# Designing an antibody Fv against a Pseudomonas HEAT repeat domain-containing protein

Target, a HEAT repeat domain-containing protein from Pseudomonas: MDANNPALDALIKVLKDKNEDPEVRVGAAVGLGHAGGPKALEALQAVLIHFSSSPAEIRAATAIAIGQLIGRETGDVTAAPRTQE

Starting heavy and light chains, each numbered sequentially: VH: EVQLQESGPSLVKPSQTLSLTCSVTGDSIPSSFWSWIRKFPGNKLEYMGYIDYQGVTVYHPSLKSRISITRDTSKNQYYLQLNSVTTEDTATYYCARLSGKYWGQGTSVTVSS VL: DIVLTQSPATLSVTPGDSVSLSCRASQSVDTNLHWYQQKSHESPRLLIKYASQRMSGIPSRFSGSGSGTDFTLSINSVETEDFGMYFCQQLQDSPRTFGGGTKLEIK

Folding the sequences together gives this model.
Amino acid sequence: MDANNPALDALIKVLKDKNEDPEVRVGAAVGLGHAGGPKALEALQAVLIHFSSSPAEIRAATAIAIGQLIGRETGDVTAAPRTQE
Amino acid sequence: EVQLQESGPSLVKPSQTLSLTCSVTGDSIPSSFWSWIRKFPGNKLEYMGYIDYQGVTVYHPSLKSRISITRDTSKNQYYLQLNSVTTEDTATYYCARLSGKYWGQGTSVTVSS
Amino acid sequence: DIVLTQSPATLSVTPGDSVSLSCRASQSVDTNLHWYQQKSHESPRLLIKYASQRMSGIPSRFSGSGSGTDFTLSINSVETEDFGMYFCQQLQDSPRTFGGGTKLEIK
Repeated sequence: MDANNPALDALIKVLKDKNEDPEVRVGAAVGLGHAGGPKALEALQAVLIHFSSSPAEIRAATAIAIGQLIGRETGDVTAAPRTQE
Repeated sequence: EVQLQESGPSLVKPSQTLSLTCSVTGDSIPSSFWSWIRKFPGNKLEYMGYIDYQGVTVYHPSLKSRISITRDTSKNQYYLQLNSVTTEDTATYYCARLSGKYWGQGTSVTVSS
Repeated sequence: DIVLTQSPATLSVTPGDSVSLSCRASQSVDTNLHWYQQKSHESPRLLIKYASQRMSGIPSRFSGSGSGTDFTLSINSVETEDFGMYFCQQLQDSPRTFGGGTKLEIK
């Protein structure tokens, strides 16, 4: 797992950027869920922890992305998200 | 430049289904989130629901039993169906991107015998 | 549903006056609140996103402030083109909801 991945960092930046259209931020969450790894998981979890600062659509996409990431790492792509808003 | 245009009937009878089309140019339907919003007489706005880029829908709870939002990516259009309409569904209907940056011009629909 | 209460319902002013429009949420929406302007026979126009971020092309006389439950749209030196309806919209929770609107009209 690369510790410094510029593409991963770019997705994380977009996910956190309120100046981006919500559709683009959802895309970043999906991309992080597919990329996987501890840095992606940490970024997605941070969105849910601060759910009061993110719109509902971003929180929903983030929860789905976490579930996909965890399911792939456990061999179960249907795993439910472990956190709730 | 993103542009949205509503089309459909201006008059619908009670108990019928209201069907509207939103035609999108300058963006592709699967690349964004697409909403329907309506404005009642008296200037009250209601967010009816949206369809996301994967085709998943989210609806206002009060409409969930009667509303359907669908899309046709080959025509670059998305649609509203509202079943069992009453005069209380008389409104101007707008299509819009979820961000609120781009709206159609609106289409006036009257539900009347 | 999160209820947004806008006040006043109608605000009558002379061009050049400065005004404040209020939007109060029934529960916290953090800064997830947008302001729209709608003139007669036009579509809504997004003025301010996320409580305070003015959209490109919106005159600097418009500004937004607030967080949590209490929000304000301010218009410094109202111009004749500013008359119309103003709506707040919350995007904190689904479904997104709008306030009842404030009509800004000439005195």

All structures and binding effects here are computed by a prediction model, not measured in a laboratory.

## Mutant 1

With the starting design as the reference, what do light K49Q, Y50Q and M55L do?

Prediction: Binding is expected to be much stronger, and this mutant becomes the reference. Light Q49, in the framework, keeps the hydrogen bond to the target's N19 backbone and adds packing against that residue, as does light Q53. In CDR-L2, light Q50 still rests against target K18 but leaves P55. Light 55 makes no steady contact before or after. Neutral, polar glutamines may suit this polar target loop, though no swap is tested alone.

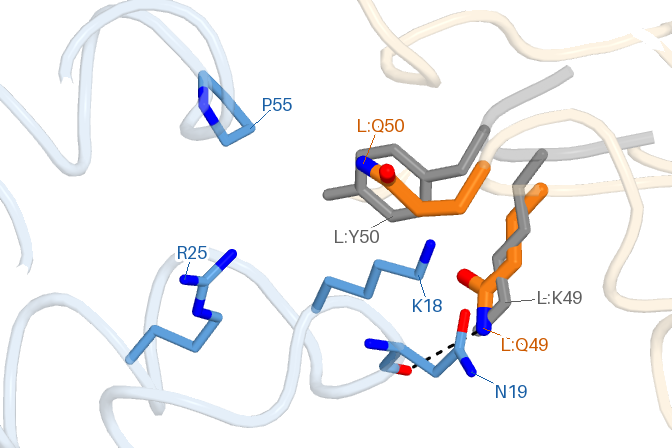
Light Y50Q and K49Q near target K18, N19 and P55, with old side chains gray, new ones orange and target residues blue. In every panel, a dashed line is a polar contact in that particular model; only those that persist from model to model count as bonds in the text.

## Mutant 2

How do light N32T, L91M and Q92F affect binding?

Prediction: They are predicted to weaken it greatly, and no reliable complex emerges. In the reference, light N32 and L91 lie against target P55, while light Q92 hydrogen-bonds to the target's S52 backbone. Phenylalanine cannot form that side-chain bond, but without a trustworthy structure the cause stays uncertain.

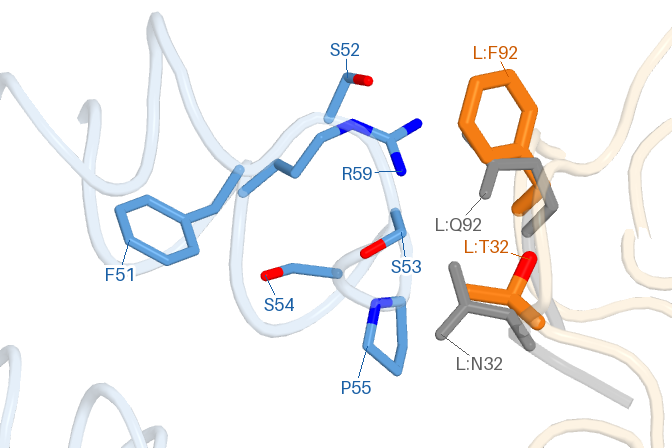
Light Q92F and N32T near target S52, P55 and R59.

## Mutant 3

What if light Q49K and Q50Y restore the original pair?

Prediction: Predicted binding is much weaker. Light K49 trades target N19 for a salt bridge with D21, and light Y50 trades target K18 for a hydrogen bond to the E20 backbone. Heavy R97 loses its own bridge to target D21. Since light L55 remains, the glutamine pair appears important to the earlier gain.

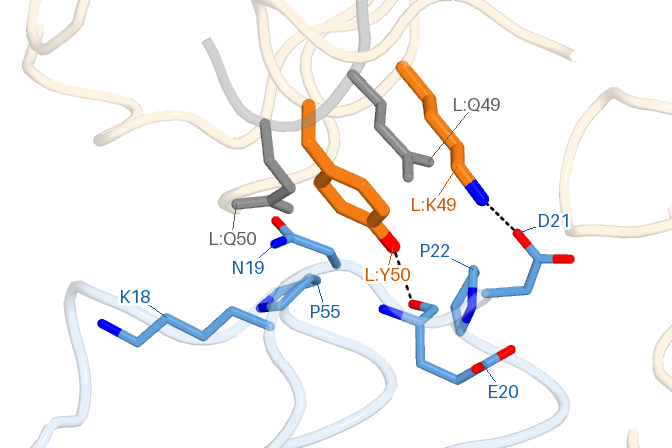
Light Q50Y and Q49K near target K18, N19, E20 and D21.

## Mutant 4

What follows from heavy Y50K and R97V with light L91I?

Prediction: The combination is predicted to be strongly deleterious. Heavy K50 turns a glancing contact with target E57 into a salt bridge, but heavy V97, in CDR-H3, gives up the bridges to target D21 and E23. Heavy L98 also leaves target P22 and E57. Light I91 keeps leucine's contacts, so the heavy swaps are the likelier cause.

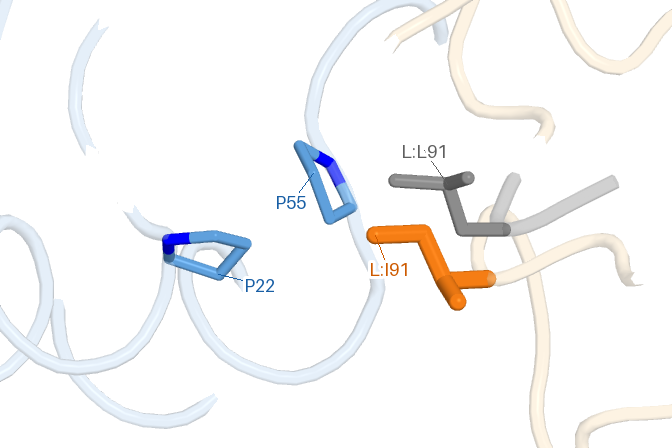
Light L91I near target P22 and P55.

## Mutant 5

What is the effect of heavy S31N and K101H with light L91A?

Prediction: They are expected to hurt binding badly. Heavy H101 holds target D21 by a hydrogen bond in place of lysine's salt bridge. Light A91 keeps the backbone bond to target A56 but seems too short to pack against P55. Heavy N31 loses serine's faint touch on target E23. Any of these losses may contribute.

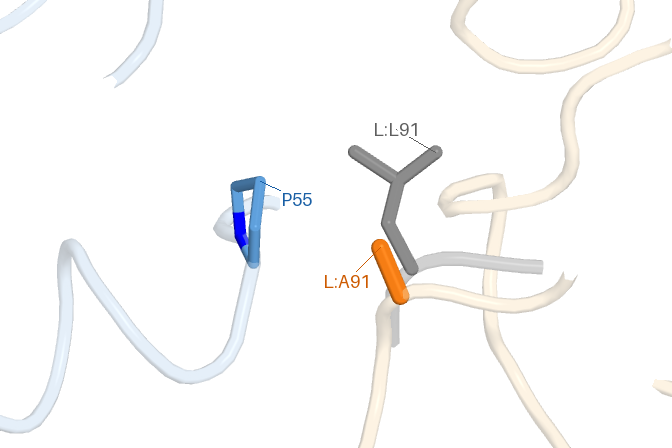
Light L91A beside target P55.

## Mutant 6

How does the Fv respond to heavy S32T and Y53P?

Prediction: Predicted binding is far weaker, with no dependable placement on the target. In the reference, heavy S32 only grazes target E23, and heavy Y53 grazes V26 and V30. Such slight contacts do not explain the result, though proline might distort CDR-H2.

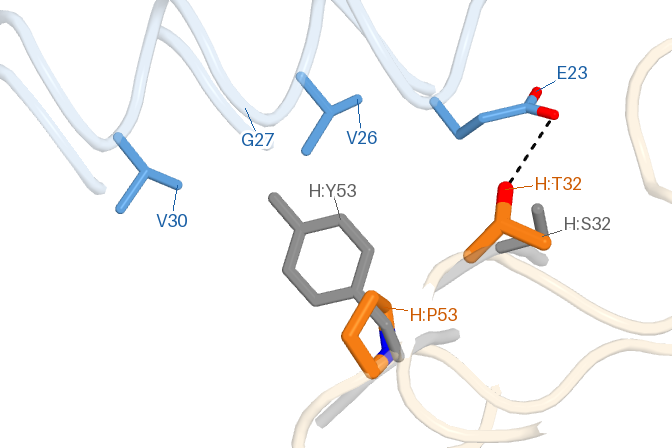
Heavy S32T and Y53P near target E23, V26 and V30.

## Mutant 7

Where do heavy S31R and S99A take the design?

Prediction: They are predicted to weaken binding. Heavy R31 only brushes target E23, as serine does, so the added charge finds no salt bridge. Heavy A99 still packs against target P22. Heavy R97 loses its bridge to target D21, but the swapped residues' own contacts offer little explanation.

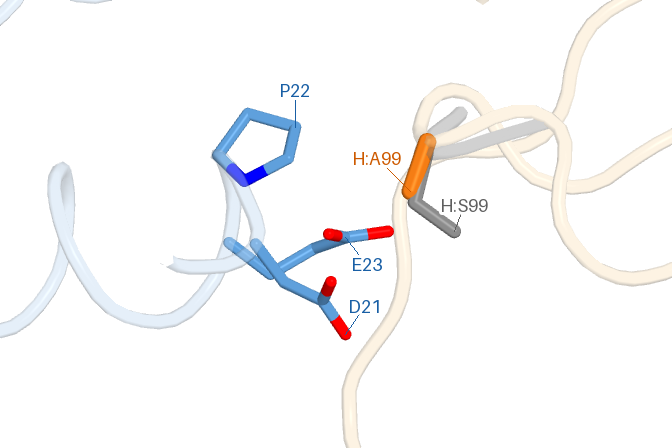
Heavy S99A near target D21, P22 and E23.

## Mutant 8

What happens with heavy Q54N and light Q50Y?

Prediction: This pair is expected to hurt considerably. The shorter heavy N54 loses a marginal contact with target E85. Light Y50 reaches target P55 as well as K18, but light Q49 loses its hydrogen bond to the target's N19 backbone. The bulky ring may unsettle its neighbor.

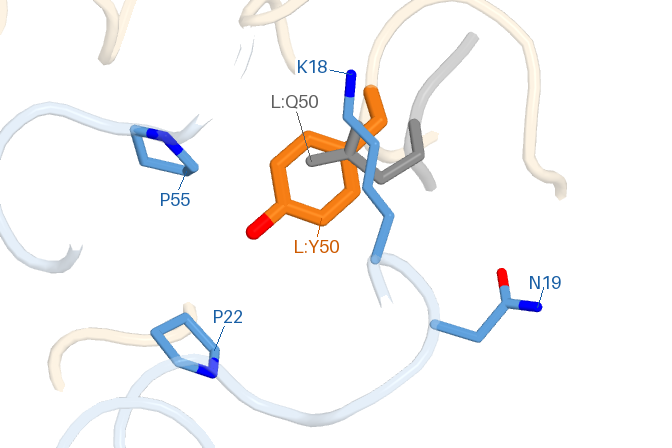
Light Q50Y near target K18, N19 and P55.

## Mutant 9

How do heavy Y53F and light Q49K compare with the reference?

Prediction: Predicted binding is weaker. Heavy F53, lacking tyrosine's hydroxyl, packs more fully against target V26, and light K49 keeps glutamine's contacts with target N19. Heavy Y50 and S99 also gain contacts, so the interface does not explain the decline.

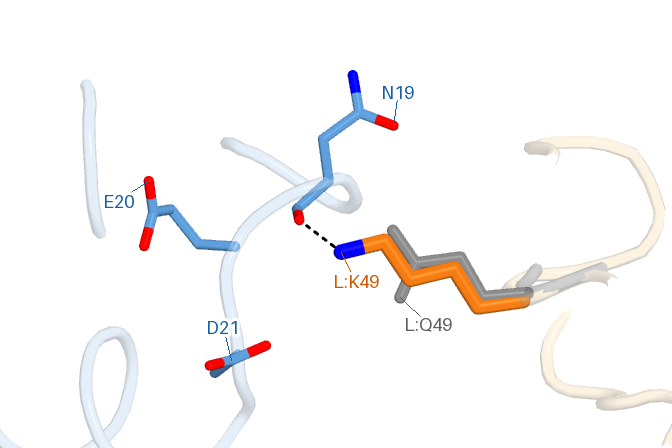
Light Q49K near target N19, E20 and D21.

## Mutant 10

What comes of heavy S31F with light L91I?

Prediction: The swaps are predicted to be beneficial, and this mutant becomes the reference. Where serine only skims target E23, heavy F31 in CDR-H1 lies against the target helix at G27 and V30. Glycine's lack of a side chain plausibly leaves room for the ring. Light I91 stays on target P55 but loses the backbone bond to A56. Heavy F33 and Y50 engage target E57, while heavy R97 loses its bridge to D21, which therefore seems dispensable here.

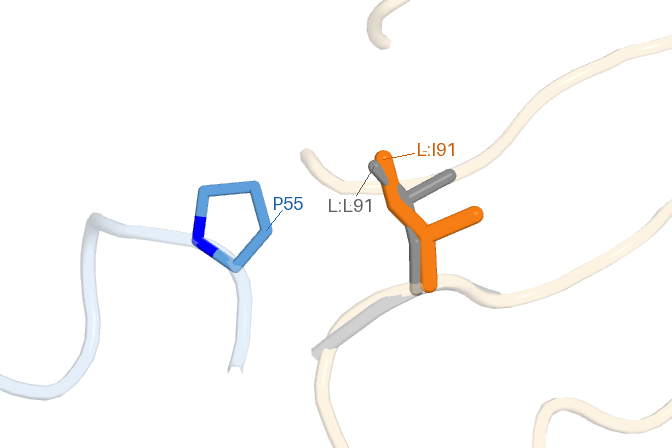
Light L91I beside target P55.

## Mutant 11

What do heavy F33L and light I91S change?

Prediction: They are predicted to weaken binding sharply. Heavy L33 keeps target E23 but loses the ring's packing against V26 and E57. Light S91 regains the backbone bond to target A56 while light Q92 loses its own, and the packing of light 91 against target P55 disappears. Both smaller side chains probably leave nonpolar surface uncovered.

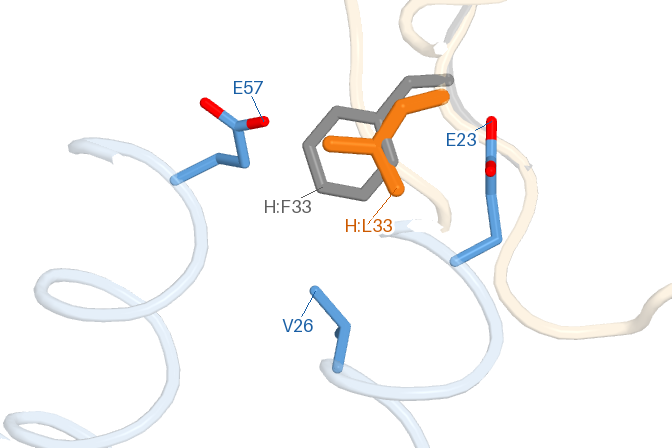
Heavy F33L near target E23, V26 and E57.

## Mutant 12

How do heavy I29T and light S94R fare?

Prediction: They are expected to help, making this mutant the reference. In CDR-L3, light S94 hardly reaches target A56, whereas arginine packs against it and forms a salt bridge with E57. Heavy T29 gives up isoleucine's contact with target E23, heavy F33 leaves E57, and heavy F31 extends onto V26. The new charge pair is a plausible, though unisolated, source of the gain.

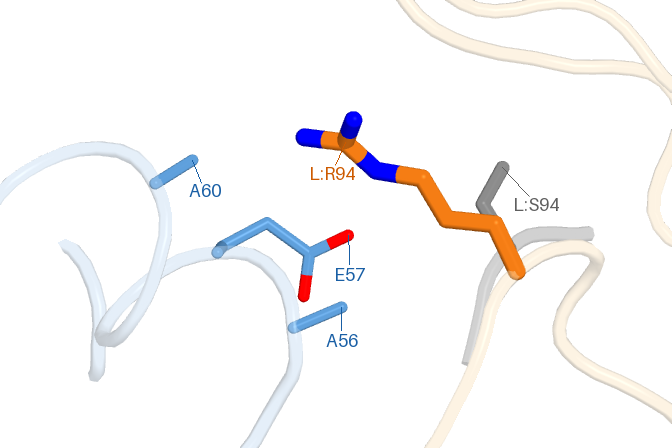
Light S94R near target A56, E57 and A60.

## Mutant 13

What if heavy F31S is combined with light Q50Y?

Prediction: Predicted binding is much weaker. Heavy S31 abandons the patch at target V26, G27 and V30, and heavy Y53 also leaves V26. Light Y50 adds packing against target P55, but light D30 loses its salt bridge to target K18 and light Q49 its bond to the N19 backbone. Both swaps may share the blame.

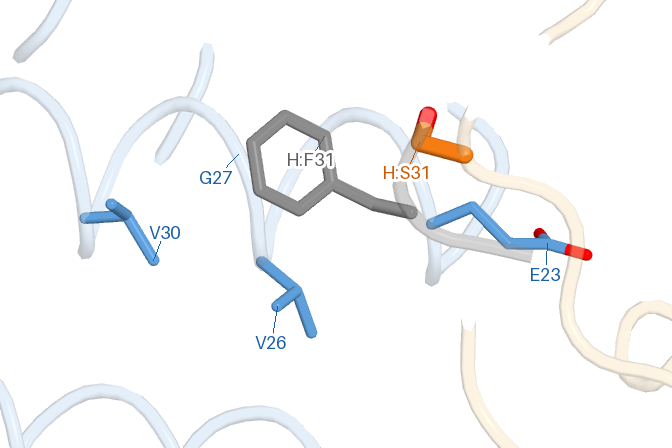
Heavy F31S near target E23, V26, G27 and V30.

## Mutant 14

What do light Q49K and Q50Y do in the current reference?

Prediction: They are predicted to be deleterious. Light K49 keeps the bond to the target's N19 backbone, and light Y50 spans target K18 and P55. However, light D30 loses its bridge to K18, light Q53 leaves N19, and heavy F31 leaves target V26. The extra aromatic contact apparently does not offset these losses.

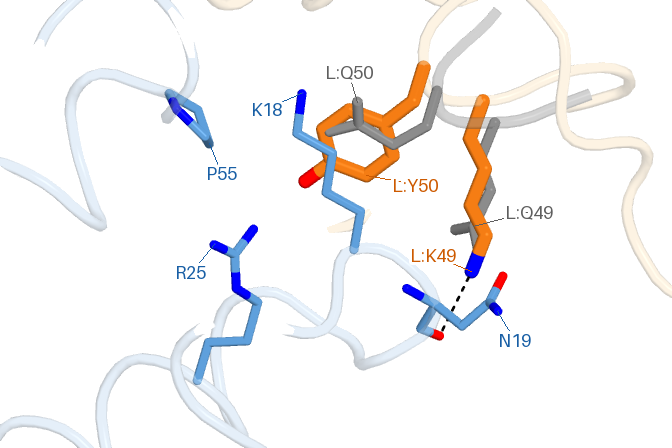
Light Q50Y and Q49K near target K18, N19 and P55.

## Mutant 15

What results from heavy T29I with light Q50Y?

Prediction: They are expected to hurt binding severely. Heavy 29 makes no steady contact as either residue. Light Y50 again adds target P55, while light D30 loses its bridge to target K18 and heavy F31 slips off V26 and V30. Every swap back to light Y50 accompanies weaker predicted binding, which suggests a poor fit, although it never comes alone.

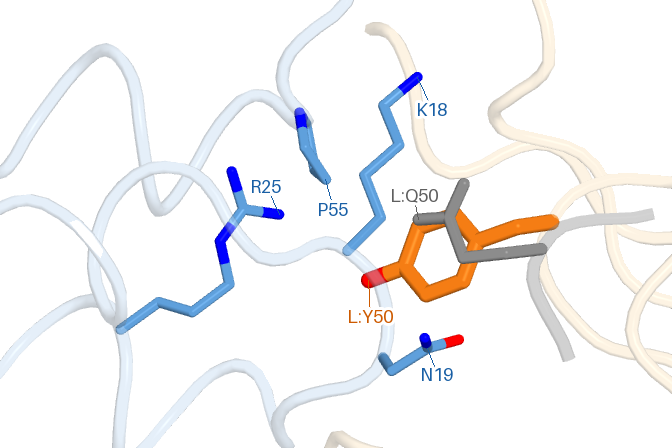
Light Q50Y near target K18, N19 and P55.

## The final design

The best design is mutant 12, which carries heavy I29T and S31F with light K49Q, Y50Q, M55L, L91I and S94R. Its interface is modelled with confidence, and its predicted binding is much stronger than the starting design's.

Final sequences: VH: EVQLQESGPSLVKPSQTLSLTCSVTGDSTPFSFWSWIRKFPGNKLEYMGYIDYQGVTVYHPSLKSRISITRDTSKNQYYLQLNSVTTEDTATYYCARLSGKYWGQGTSVTVSS VL: DIVLTQSPATLSVTPGDSVSLSCRASQSVDTNLHWYQQKSHESPRLLIQQASQRLSGIPSRFSGSGSGTDFTLSINSVETEDFGMYFCQQIQDRPRTFGGGTKLEIK

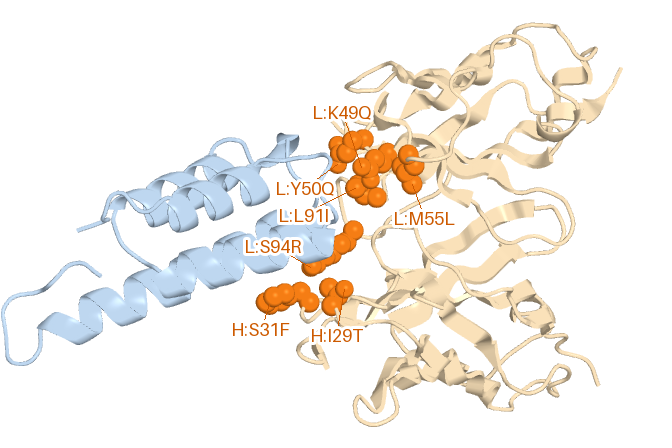
The whole final complex, with the target pale blue, the binder pale orange and side chains that differ from the start as orange spheres.

## What this target wants

At the target's K18 and N19 loop, the predictions favor glutamines at light 49 and 50, with light D30 pairing with K18. On the helical patch at target V26, G27 and V30, they favor aromatic rings at heavy 31, 33 and 53. Target P55 appears to suit a branched, nonpolar side chain at light 91, beside light Q92 and its hydrogen bonds to the target backbone.

The favored design also matches charges: light R94 and R96 meet target E57, light D93 meets target R59, and heavy K101 meets target D21.

The predictions argue against restoring light K49 and Y50, shrinking light 91 or heavy 31 and 33, and placing proline at heavy 53. These lessons come from combined swaps, so each position's share is an inference. Added contacts alone are a poor guide, since they often come with losses elsewhere.